# Nanobody variants against a DUF2577 domain-containing protein

The target is a DUF2577 domain-containing protein from unclassified Lachnospiraceae, possibly a single domain of it.

Target sequence: MKKKILDLMKTEFLKNLSLADLELLEGEEGEIKKRDANGIETGDIEHFAKILVEVKKGNGALSRLQIPVKIPNGKLKFKSEEIENGTQSYLVYFKDLEISFIDSKGNAYFRAKDYEIEEDKNDDFK

Starting nanobody, numbered sequentially along the chain: DVQLQASGGGSVQAGGSLRLSCVASQNNISKIKFGWYRQVPGSQRERVALIYIDLSSYAGSVEGRFTISRDNAKNSIYLQMNNLKPEDSAVYYCRAFAGRSYWGQGTQVTVSS

Backbone model:
Amino acid sequence: MKKKILDLMKTEFLKNLSLADLELLEGEEGEIKKRDANGIETGDIEHFAKILVEVKKGNGALSRLQIPVKIPNGKLKFKSEEIENGTQSYLVYFKDLEISFIDSKGNAYFRAKDYEIEEDKNDDFK
Amino acid sequence: DVQLQASGGGSVQAGGSLRLSCVASQNNISKIKFGWYRQVPGSQRERVALIYIDLSSYAGSVEGRFTISRDNAKNSIYLQMNNLKPEDSAVYYCRAFAGRSYWGQGTQVTVSS
Repeated sequence: MKKKILDLMKTEFLKNLSLADLELLEGEEGEIKKRDANGIETGDIEHFAKILVEVKKGNGALSRLQIPVKIPNGKLKFKSEEIENGTQSYLVYFKDLEISFIDSKGNAYFRAKDYEIEEDKNDDFK
Repeated sequence: DVQLQASGGGSVQAGGSLRLSCVASQNNISKIKFGWYRQVPGSQRERVALIYIDLSSYAGSVEGRFTISRDNAKNSIYLQMNNLKPEDSAVYYCRAFAGRSYWGQGTQVTVSS
């Protein structure tokens, strides 16, 4: 069986990203109004959360990379003010993190089924 | 839901070795991130080692002495602990990251000087 080099690169990238410490930067919730094949709104609404994370320093080439991740049907599990005013710092763990697609400019778009957060203790971990 | 059963703790002299095991109730653990954590009474639980697929990472205090590994066929995760020190004495817990975290029961490791 032949593997496409792009598939291998995506797999290795996601594997390293999934082990790295991901710091929560911000999040938002949104809605998409669903449309039928003719472009007519069906009345159905898709809710989502979008979580921006940063790979913590000390992860080689991935360090400081910022990754927006869409969570279909997701909700925020934190108060935005806690992040904005610096009173809380969280690590994020995604469930089933994947690349949805890569556009013609090479930008990757990420999604996950769910996520959890926990307090970032800034331990010495590599 | 994932149920985890940790074992392999015990008492050992400084410089000795122990191997901890964690058996998961769920088959097909190959894509699940796991970790070993430890806790001394009165302190917060701390990360010791993490594994995802074939990649691993460690706390600085154990790097070079501890090795996390997995055996997907046995639904098991291991922590090989070599050159043990008294400061490694703690209750050790395994953790699965499966959309939420699942924790095993602790297993006591006691290292005497």

All structures and binding effects described here are computed predictions, not laboratory measurements.

## Tyr58 to Val, Ala59 to Leu and Gly99 to Ser

This variant is predicted to diminish binding relative to the starting design. In CDR2, Val58 keeps the backbone hydrogen bond to target Lys126, and Leu59 reaches target Asp123 as well as Phe125. CDR3 position 99 stays marginal, while binder Lys33 loses contact with target Leu19. No single cause is evident, and the starting design stays.

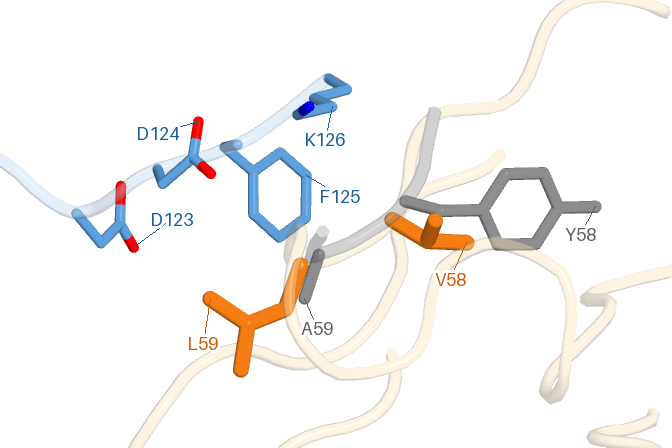
Tyr58 to Val and Ala59 to Leu near target Asp123 to Lys126, with old side chains gray, new ones orange and target residues blue. Dashes in these pictures mark polar contacts in a single prediction; the text follows the consensus of the predictions, so the two can differ.

## Ser57 to Arg and Phe97 to Pro

The pair comes out ahead in the prediction. In CDR2, Ser57 only rested against target Phe125. Arg57 adds a salt bridge to target Asp21, hydrogen bonds to the backbone of Leu19 and Phe125, and contact with Leu19 and Lys126. In CDR3, Pro97 meets target Tyr93, as Phe97 did.

Elsewhere, binder Arg47 gains a hydrogen bond to target Tyr93, binder Lys33 shifts its hydrogen bond from the backbone of target Ser18 to that of Phe94, and binder Arg95 loses its salt bridge to target Glu116. Arginine's reach and charge plausibly explain the gain, though neither replacement is isolated. Both enter the best design so far.

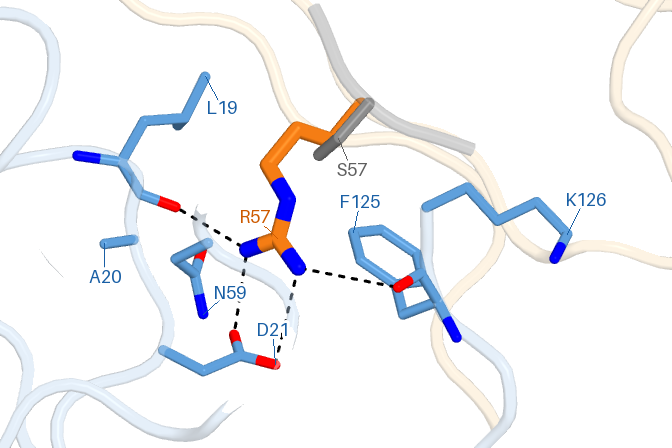
Ser57 to Arg beside target Leu19, Asp21, Phe125 and Lys126.

## Tyr52 to Phe and Tyr58 to Ser

These CDR2 replacements are predicted to be very harmful and are dropped. Tyr52 lay against target Lys15, Ser18 and Leu19, while Tyr58 bonded to target Lys126 through its backbone. The variant has no reliable placement, and the old contacts do not explain so large a loss.

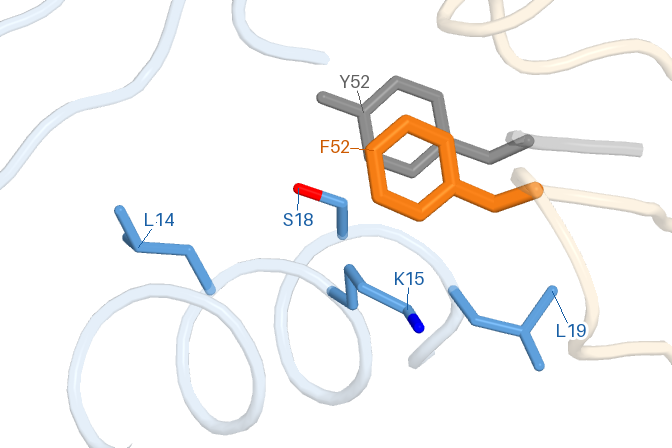
Tyr52 to Phe beside target Lys15, Ser18 and Leu19.

## Leu50 to Tyr and Arg57 to Leu

By the score, this variant is far inferior and is set aside. Its binding arrangement is uncertain. Leucine cannot supply Arg57's salt bridge or side-chain hydrogen bonds, and tyrosine may crowd the spot where Leu50, in CDR2, touches target Leu19 and Phe125.

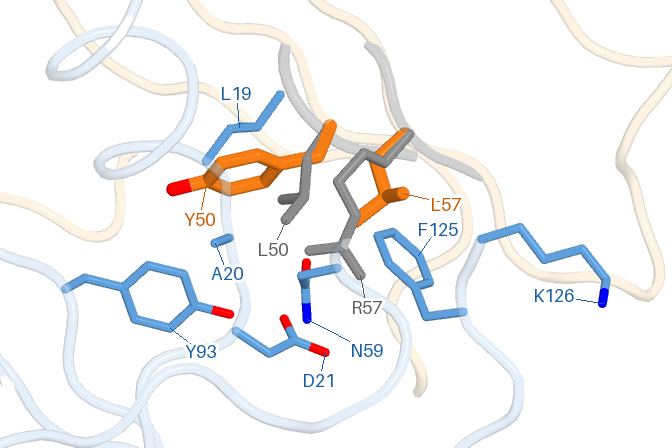
Leu50 to Tyr and Arg57 to Leu near target Leu19, Asp21 and Phe125.

## Arg57 to Trp and Tyr58 to Met

The prediction puts this pair far behind, with no dependable complex, so Arg57 and Tyr58 stay. Methionine could in principle keep the backbone bond to target Lys126. Tryptophan offers bulk but no charge for target Asp21, making it the likelier culprit.

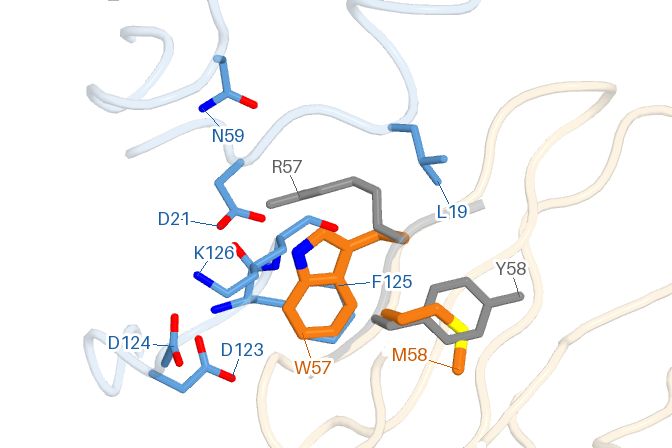
Arg57 to Trp and Tyr58 to Met near target Asp21, Phe125 and Lys126.

## Ile53 to Leu, Leu55 to Gly and Gly99 to Tyr

Together these are predicted to diminish binding sharply, and none is kept. In CDR2, Ile53 and Leu55 lay against target Lys15, with Leu55 also meeting Asn16. Glycine removes a side chain from that helix contact and may loosen the loop, but without a trustworthy structure the cause stays open.

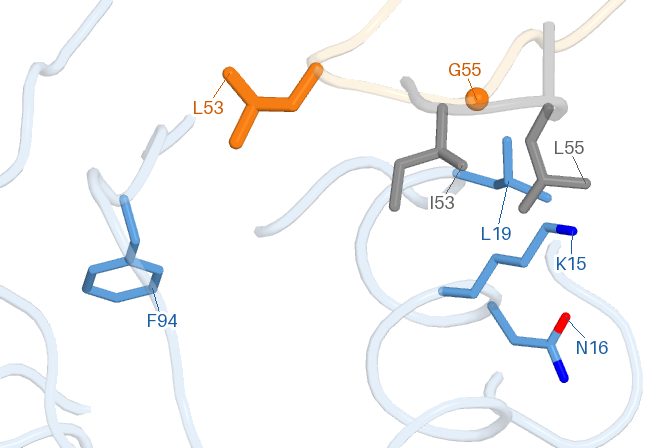
Ile53 to Leu and Leu55 to Gly near target Lys15 and Asn16.

## Ala98 to Val and Gly99 to Tyr

This CDR3 variant comes out behind in the prediction and is dropped. Ala98 touched target Tyr93 and Lys95, whereas Val98 and Tyr99 both settle against Lys95. Binder Arg47 loses its hydrogen bond to target Tyr93, and binder Lys33 returns to target Ser18. The added bulk may shift the nanobody along the target's strands.

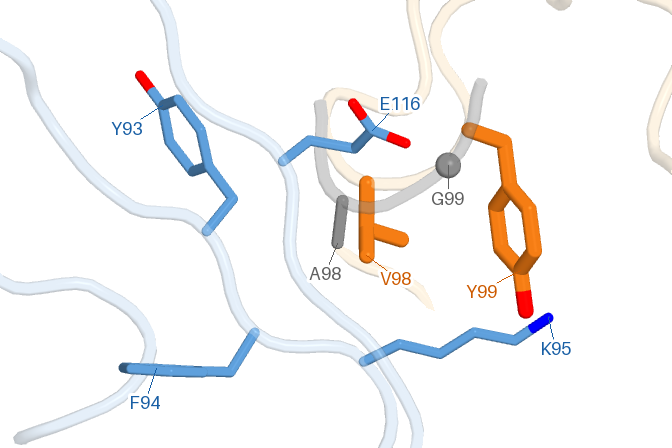
Ala98 to Val and Gly99 to Tyr near target Tyr93, Lys95 and Glu116.

## Leu55 to Phe and Ala98 to Met

The variant is far inferior by the score and is discarded. It cannot be placed with confidence. Larger side chains may fit poorly against target Lys15 and Asn16 at position 55, or against target Tyr93 and Lys95 at position 98.

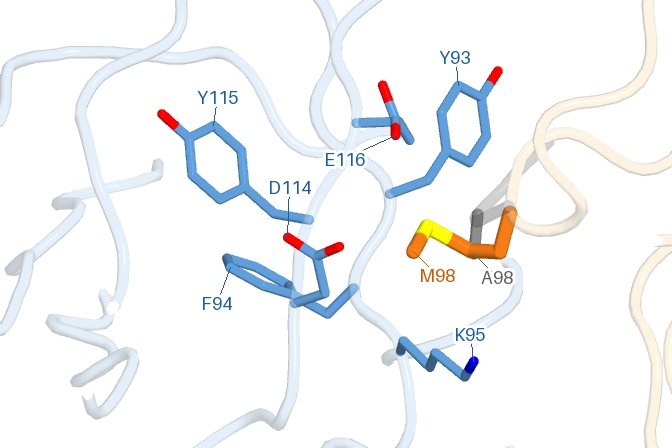
Ala98 to Met beside target Tyr93, Lys95 and Glu116.

## Asp54 to Gly and Pro97 to Ile

These replacements are predicted to be harmful, so neither is retained. Gly54, in CDR2, gives up the salt bridge to target Lys15, a plausible cost. Ile97 still meets target Tyr93, but binder Arg47 and Ala98 lose their contacts with that ring, even as binder Arg95 regains its salt bridge to target Glu116.

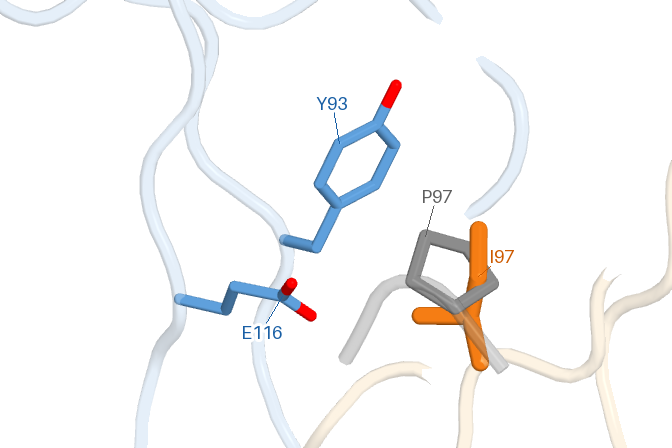
Pro97 to Ile beside target Tyr93 and Glu116.

## Leu55 to Ile and Ala59 to Leu

This pair is predicted to be harmless, with no real gain. Ile55 keeps target Lys15 and Asn16 and adds Leu19, while Leu59 touches target Phe125 as alanine did. Both sites appear to tolerate these aliphatic replacements. The best design so far is unchanged.

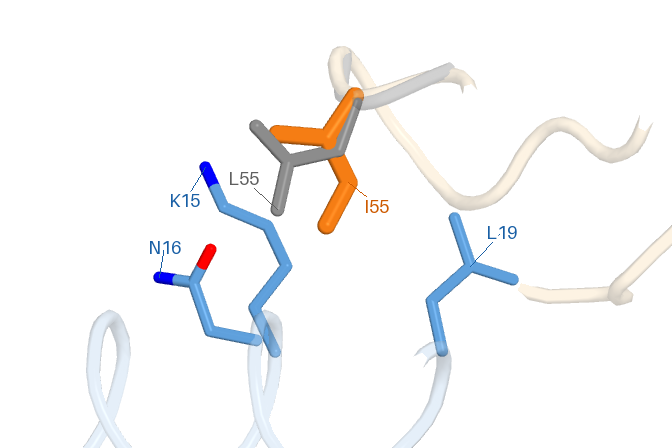
Leu55 to Ile beside target Lys15, Asn16 and Leu19.

## Leu50 to Ile and Gly99 to Ala

In the prediction, this variant falls behind and is not kept. Ile50 retains target Leu19 and Phe125, and Ala99 only grazes target Glu116. However, binder Tyr52 loses target Leu19, and binder Arg47 loses its hydrogen bond to target Tyr93. Isoleucine's branching may disturb its neighbours.

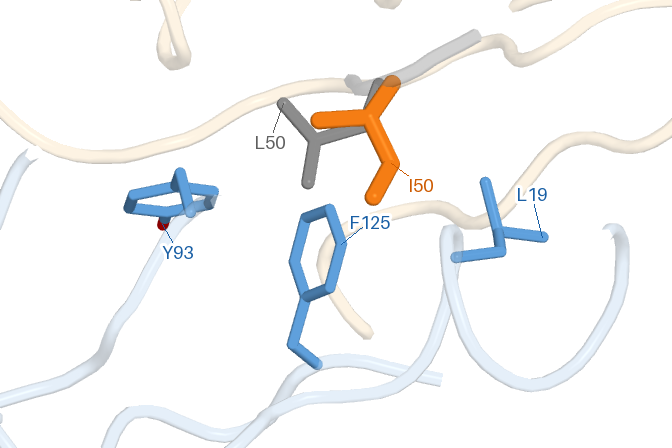
Leu50 to Ile beside target Leu19, Tyr93 and Phe125.

## Leu55 to Tyr and Arg57 to Gly

Binding is predicted to diminish greatly, and both replacements are dropped. No credible complex emerges. Glycine removes all of Arg57's side-chain interactions, while tyrosine may be too bulky beside target Lys15 and Asn16.

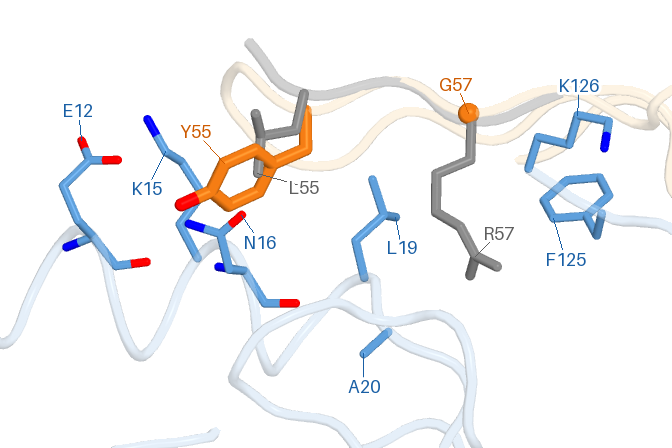
Leu55 to Tyr and Arg57 to Gly near target Lys15, Asn16, Leu19 and Phe125.

## Tyr58 to Ser, Gly99 to Ser and Arg100 to Ser

This variant is superior by the score and becomes the best design so far. Ser58 keeps the backbone bond to target Lys126, and CDR3 positions 99 and 100 still only brush target Glu116. Binder Lys33 bonds to target Ser18 instead of Phe94 and gains contact with Leu19 and Tyr93, while binder Arg57 loses its hydrogen bond to target Phe125.

The serines add no contacts, so the benefit may be indirect. Ser58 also appeared in a variant that fell far behind, suggesting that its context matters.

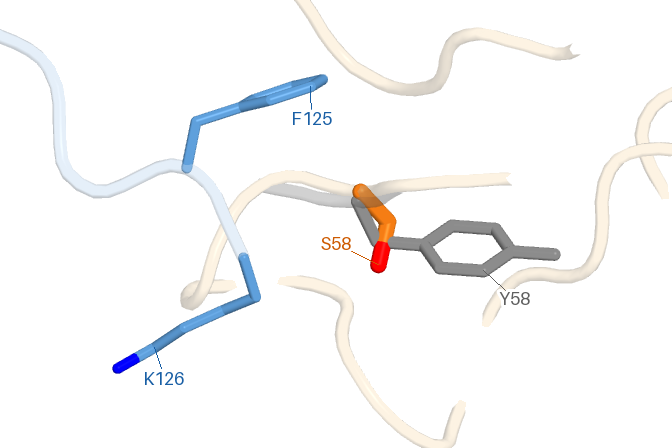
Tyr58 to Ser beside target Phe125 and Lys126.

## Lys33 to Leu and Tyr52 to Phe

The pair is predicted to boost binding and is carried forward. In CDR1, Leu33 gives up lysine's contacts with target Ser18 and Leu19 but stays against Tyr93. Phe52 keeps target Lys15 and Ser18 and loses Leu19. Binder framework residue Tyr37 now touches and hydrogen-bonds to target Glu118, and binder Arg57 recovers its bond to target Phe125.

Removing a charge beside the target's Tyr93 ring may let the surfaces settle together. Phe52 and Ser58, very harmful together in the earlier prediction, now coexist in the best design so far.

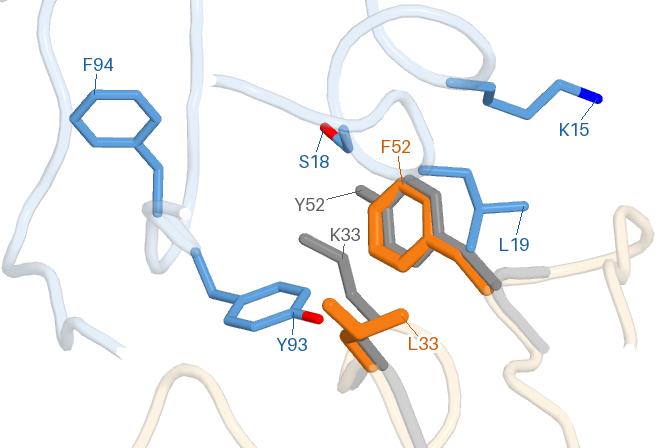
Lys33 to Leu and Tyr52 to Phe near target Lys15, Ser18, Leu19 and Tyr93.

## Leu50 to Phe, Ala98 to Glu and Ser99 to His

This variant comes out far behind in the prediction and is abandoned. Its placement is unreliable. Phe50 may crowd target Leu19 and Phe125, while Glu98 brings bulk and charge to alanine's spot against target Tyr93 and Lys95. His99 replaces a residue that made little contact.

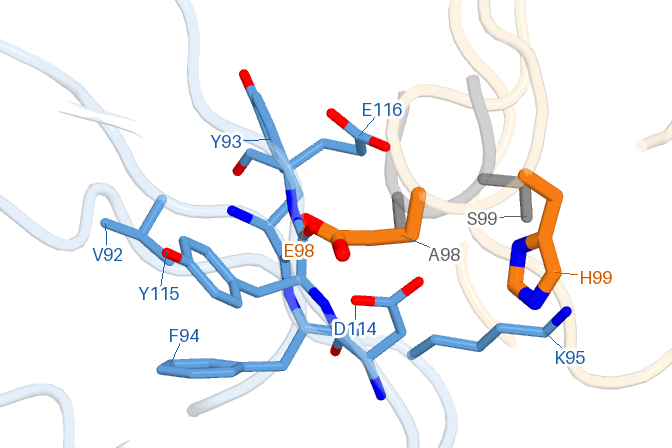
Ala98 to Glu and Ser99 to His near target Tyr93, Lys95 and Glu116.

## Asp54 to Tyr and Arg57 to Val

These replacements are predicted to be severely harmful and are not adopted. The structure is uncertain, but neither new side chain can form the former salt bridges, from Asp54 to target Lys15 and from Arg57 to target Asp21.

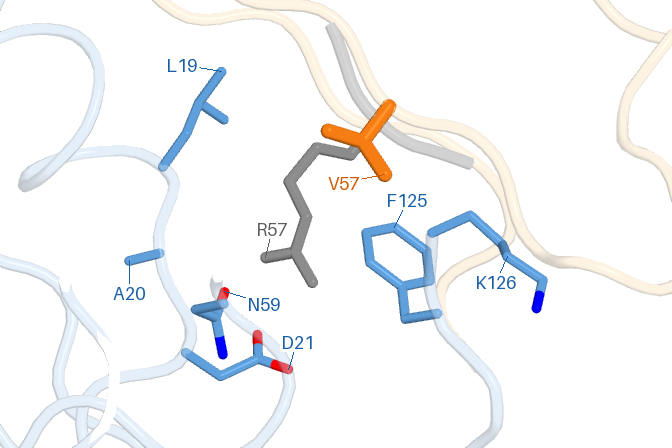
Arg57 to Val beside target Leu19, Asp21 and Phe125.

## Leu50 to Arg and Leu55 to Met

The score rates this variant far inferior, so both leucines stay. No convincing arrangement is found. Arg50 would put a long, charged side chain against nonpolar target Leu19 and Phe125, which seems more disruptive than methionine beside target Lys15 and Asn16.

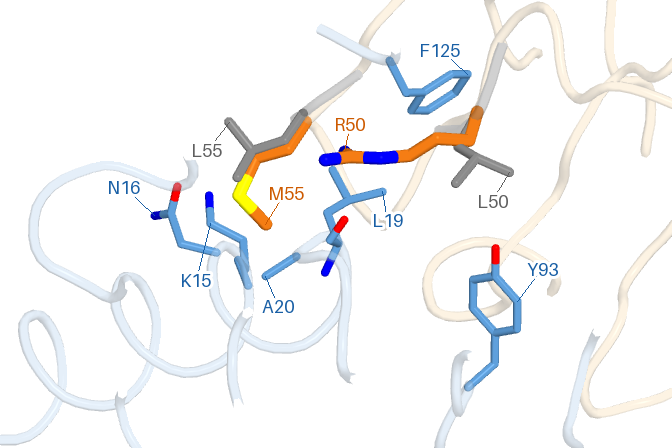
Leu50 to Arg and Leu55 to Met near target Lys15, Asn16, Leu19 and Phe125.

## Leu50 to Asp, Ile53 to Val and Ser99 to Gly

The combination is predicted to diminish binding and is dropped. Asp50 keeps target Phe125 but loses Leu19, Val53 still meets target Lys15, and Gly99 makes no lasting contact. Binder Tyr37 loses target Glu118, and binder Arg47 loses its hydrogen bond to target Tyr93. A short, charged side chain probably suits the nonpolar site at position 50 poorly.

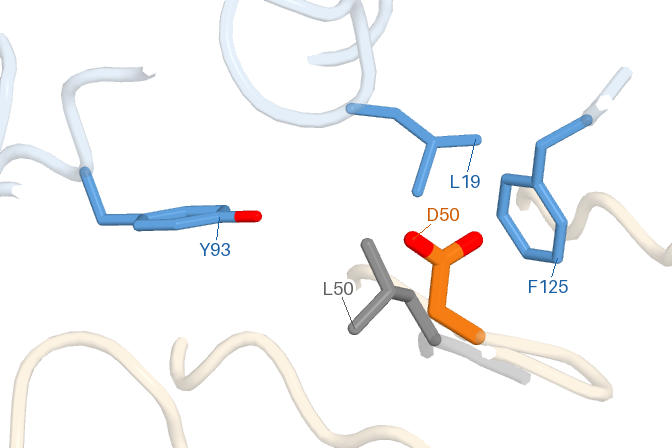
Leu50 to Asp beside target Leu19, Tyr93 and Phe125.

## The final design and what the target favors

The best design overall carries Lys33 to Leu, Tyr52 to Phe, Ser57 to Arg, Tyr58 to Ser, Phe97 to Pro, Gly99 to Ser and Arg100 to Ser. It comes out far ahead of the start in the prediction, with a confidently modelled interface.

Final sequence: DVQLQASGGGSVQAGGSLRLSCVASQNNISKILFGWYRQVPGSQRERVALIFIDLSRSAGSVEGRFTISRDNAKNSIYLQMNNLKPEDSAVYYCRAPASSSYWGQGTQVTVSS

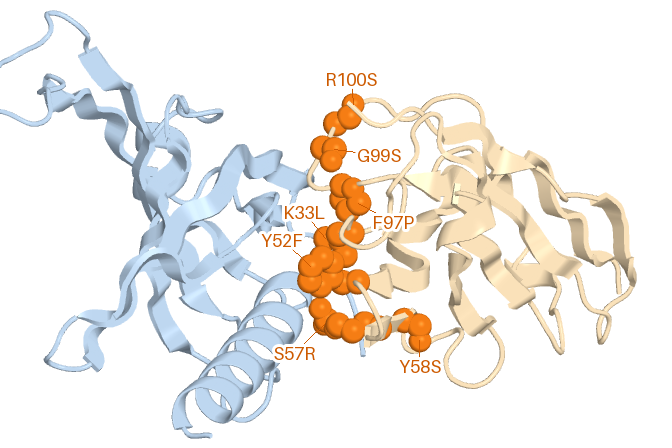
The final complex, with the target pale blue, the binder pale orange and side chains that differ from the start as orange spheres.

The predictions favor nonpolar contact with target Leu19, Tyr93 and Phe125, bordered by complementary charges. On the binder, that means leucine at 50, with Leu33, Pro97 and a small Ala98 against target Tyr93. Along the target's helix, they favor Phe52, Ile53, leucine or isoleucine at 55, and an acidic Asp54 for target Lys15.

Binder Arg57 and framework Arg47 supply positive charge to target Asp21, with Arg47 also reaching Asp123 and Tyr93. Binder Tyr37 bonds to target Glu118. Binder positions 58 and 60 hold target Lys126 and Asp124 through backbone bonds, and serine suffices at 58, 99 and 100.

The predictions disfavor losing Arg57 or Asp54, replacing Leu50 (especially with an aromatic residue or arginine), putting glycine or an aromatic ring at 55, and enlarging Ala98. Because every variant combines replacements, these preferences are inferences that may depend on the surrounding sequence.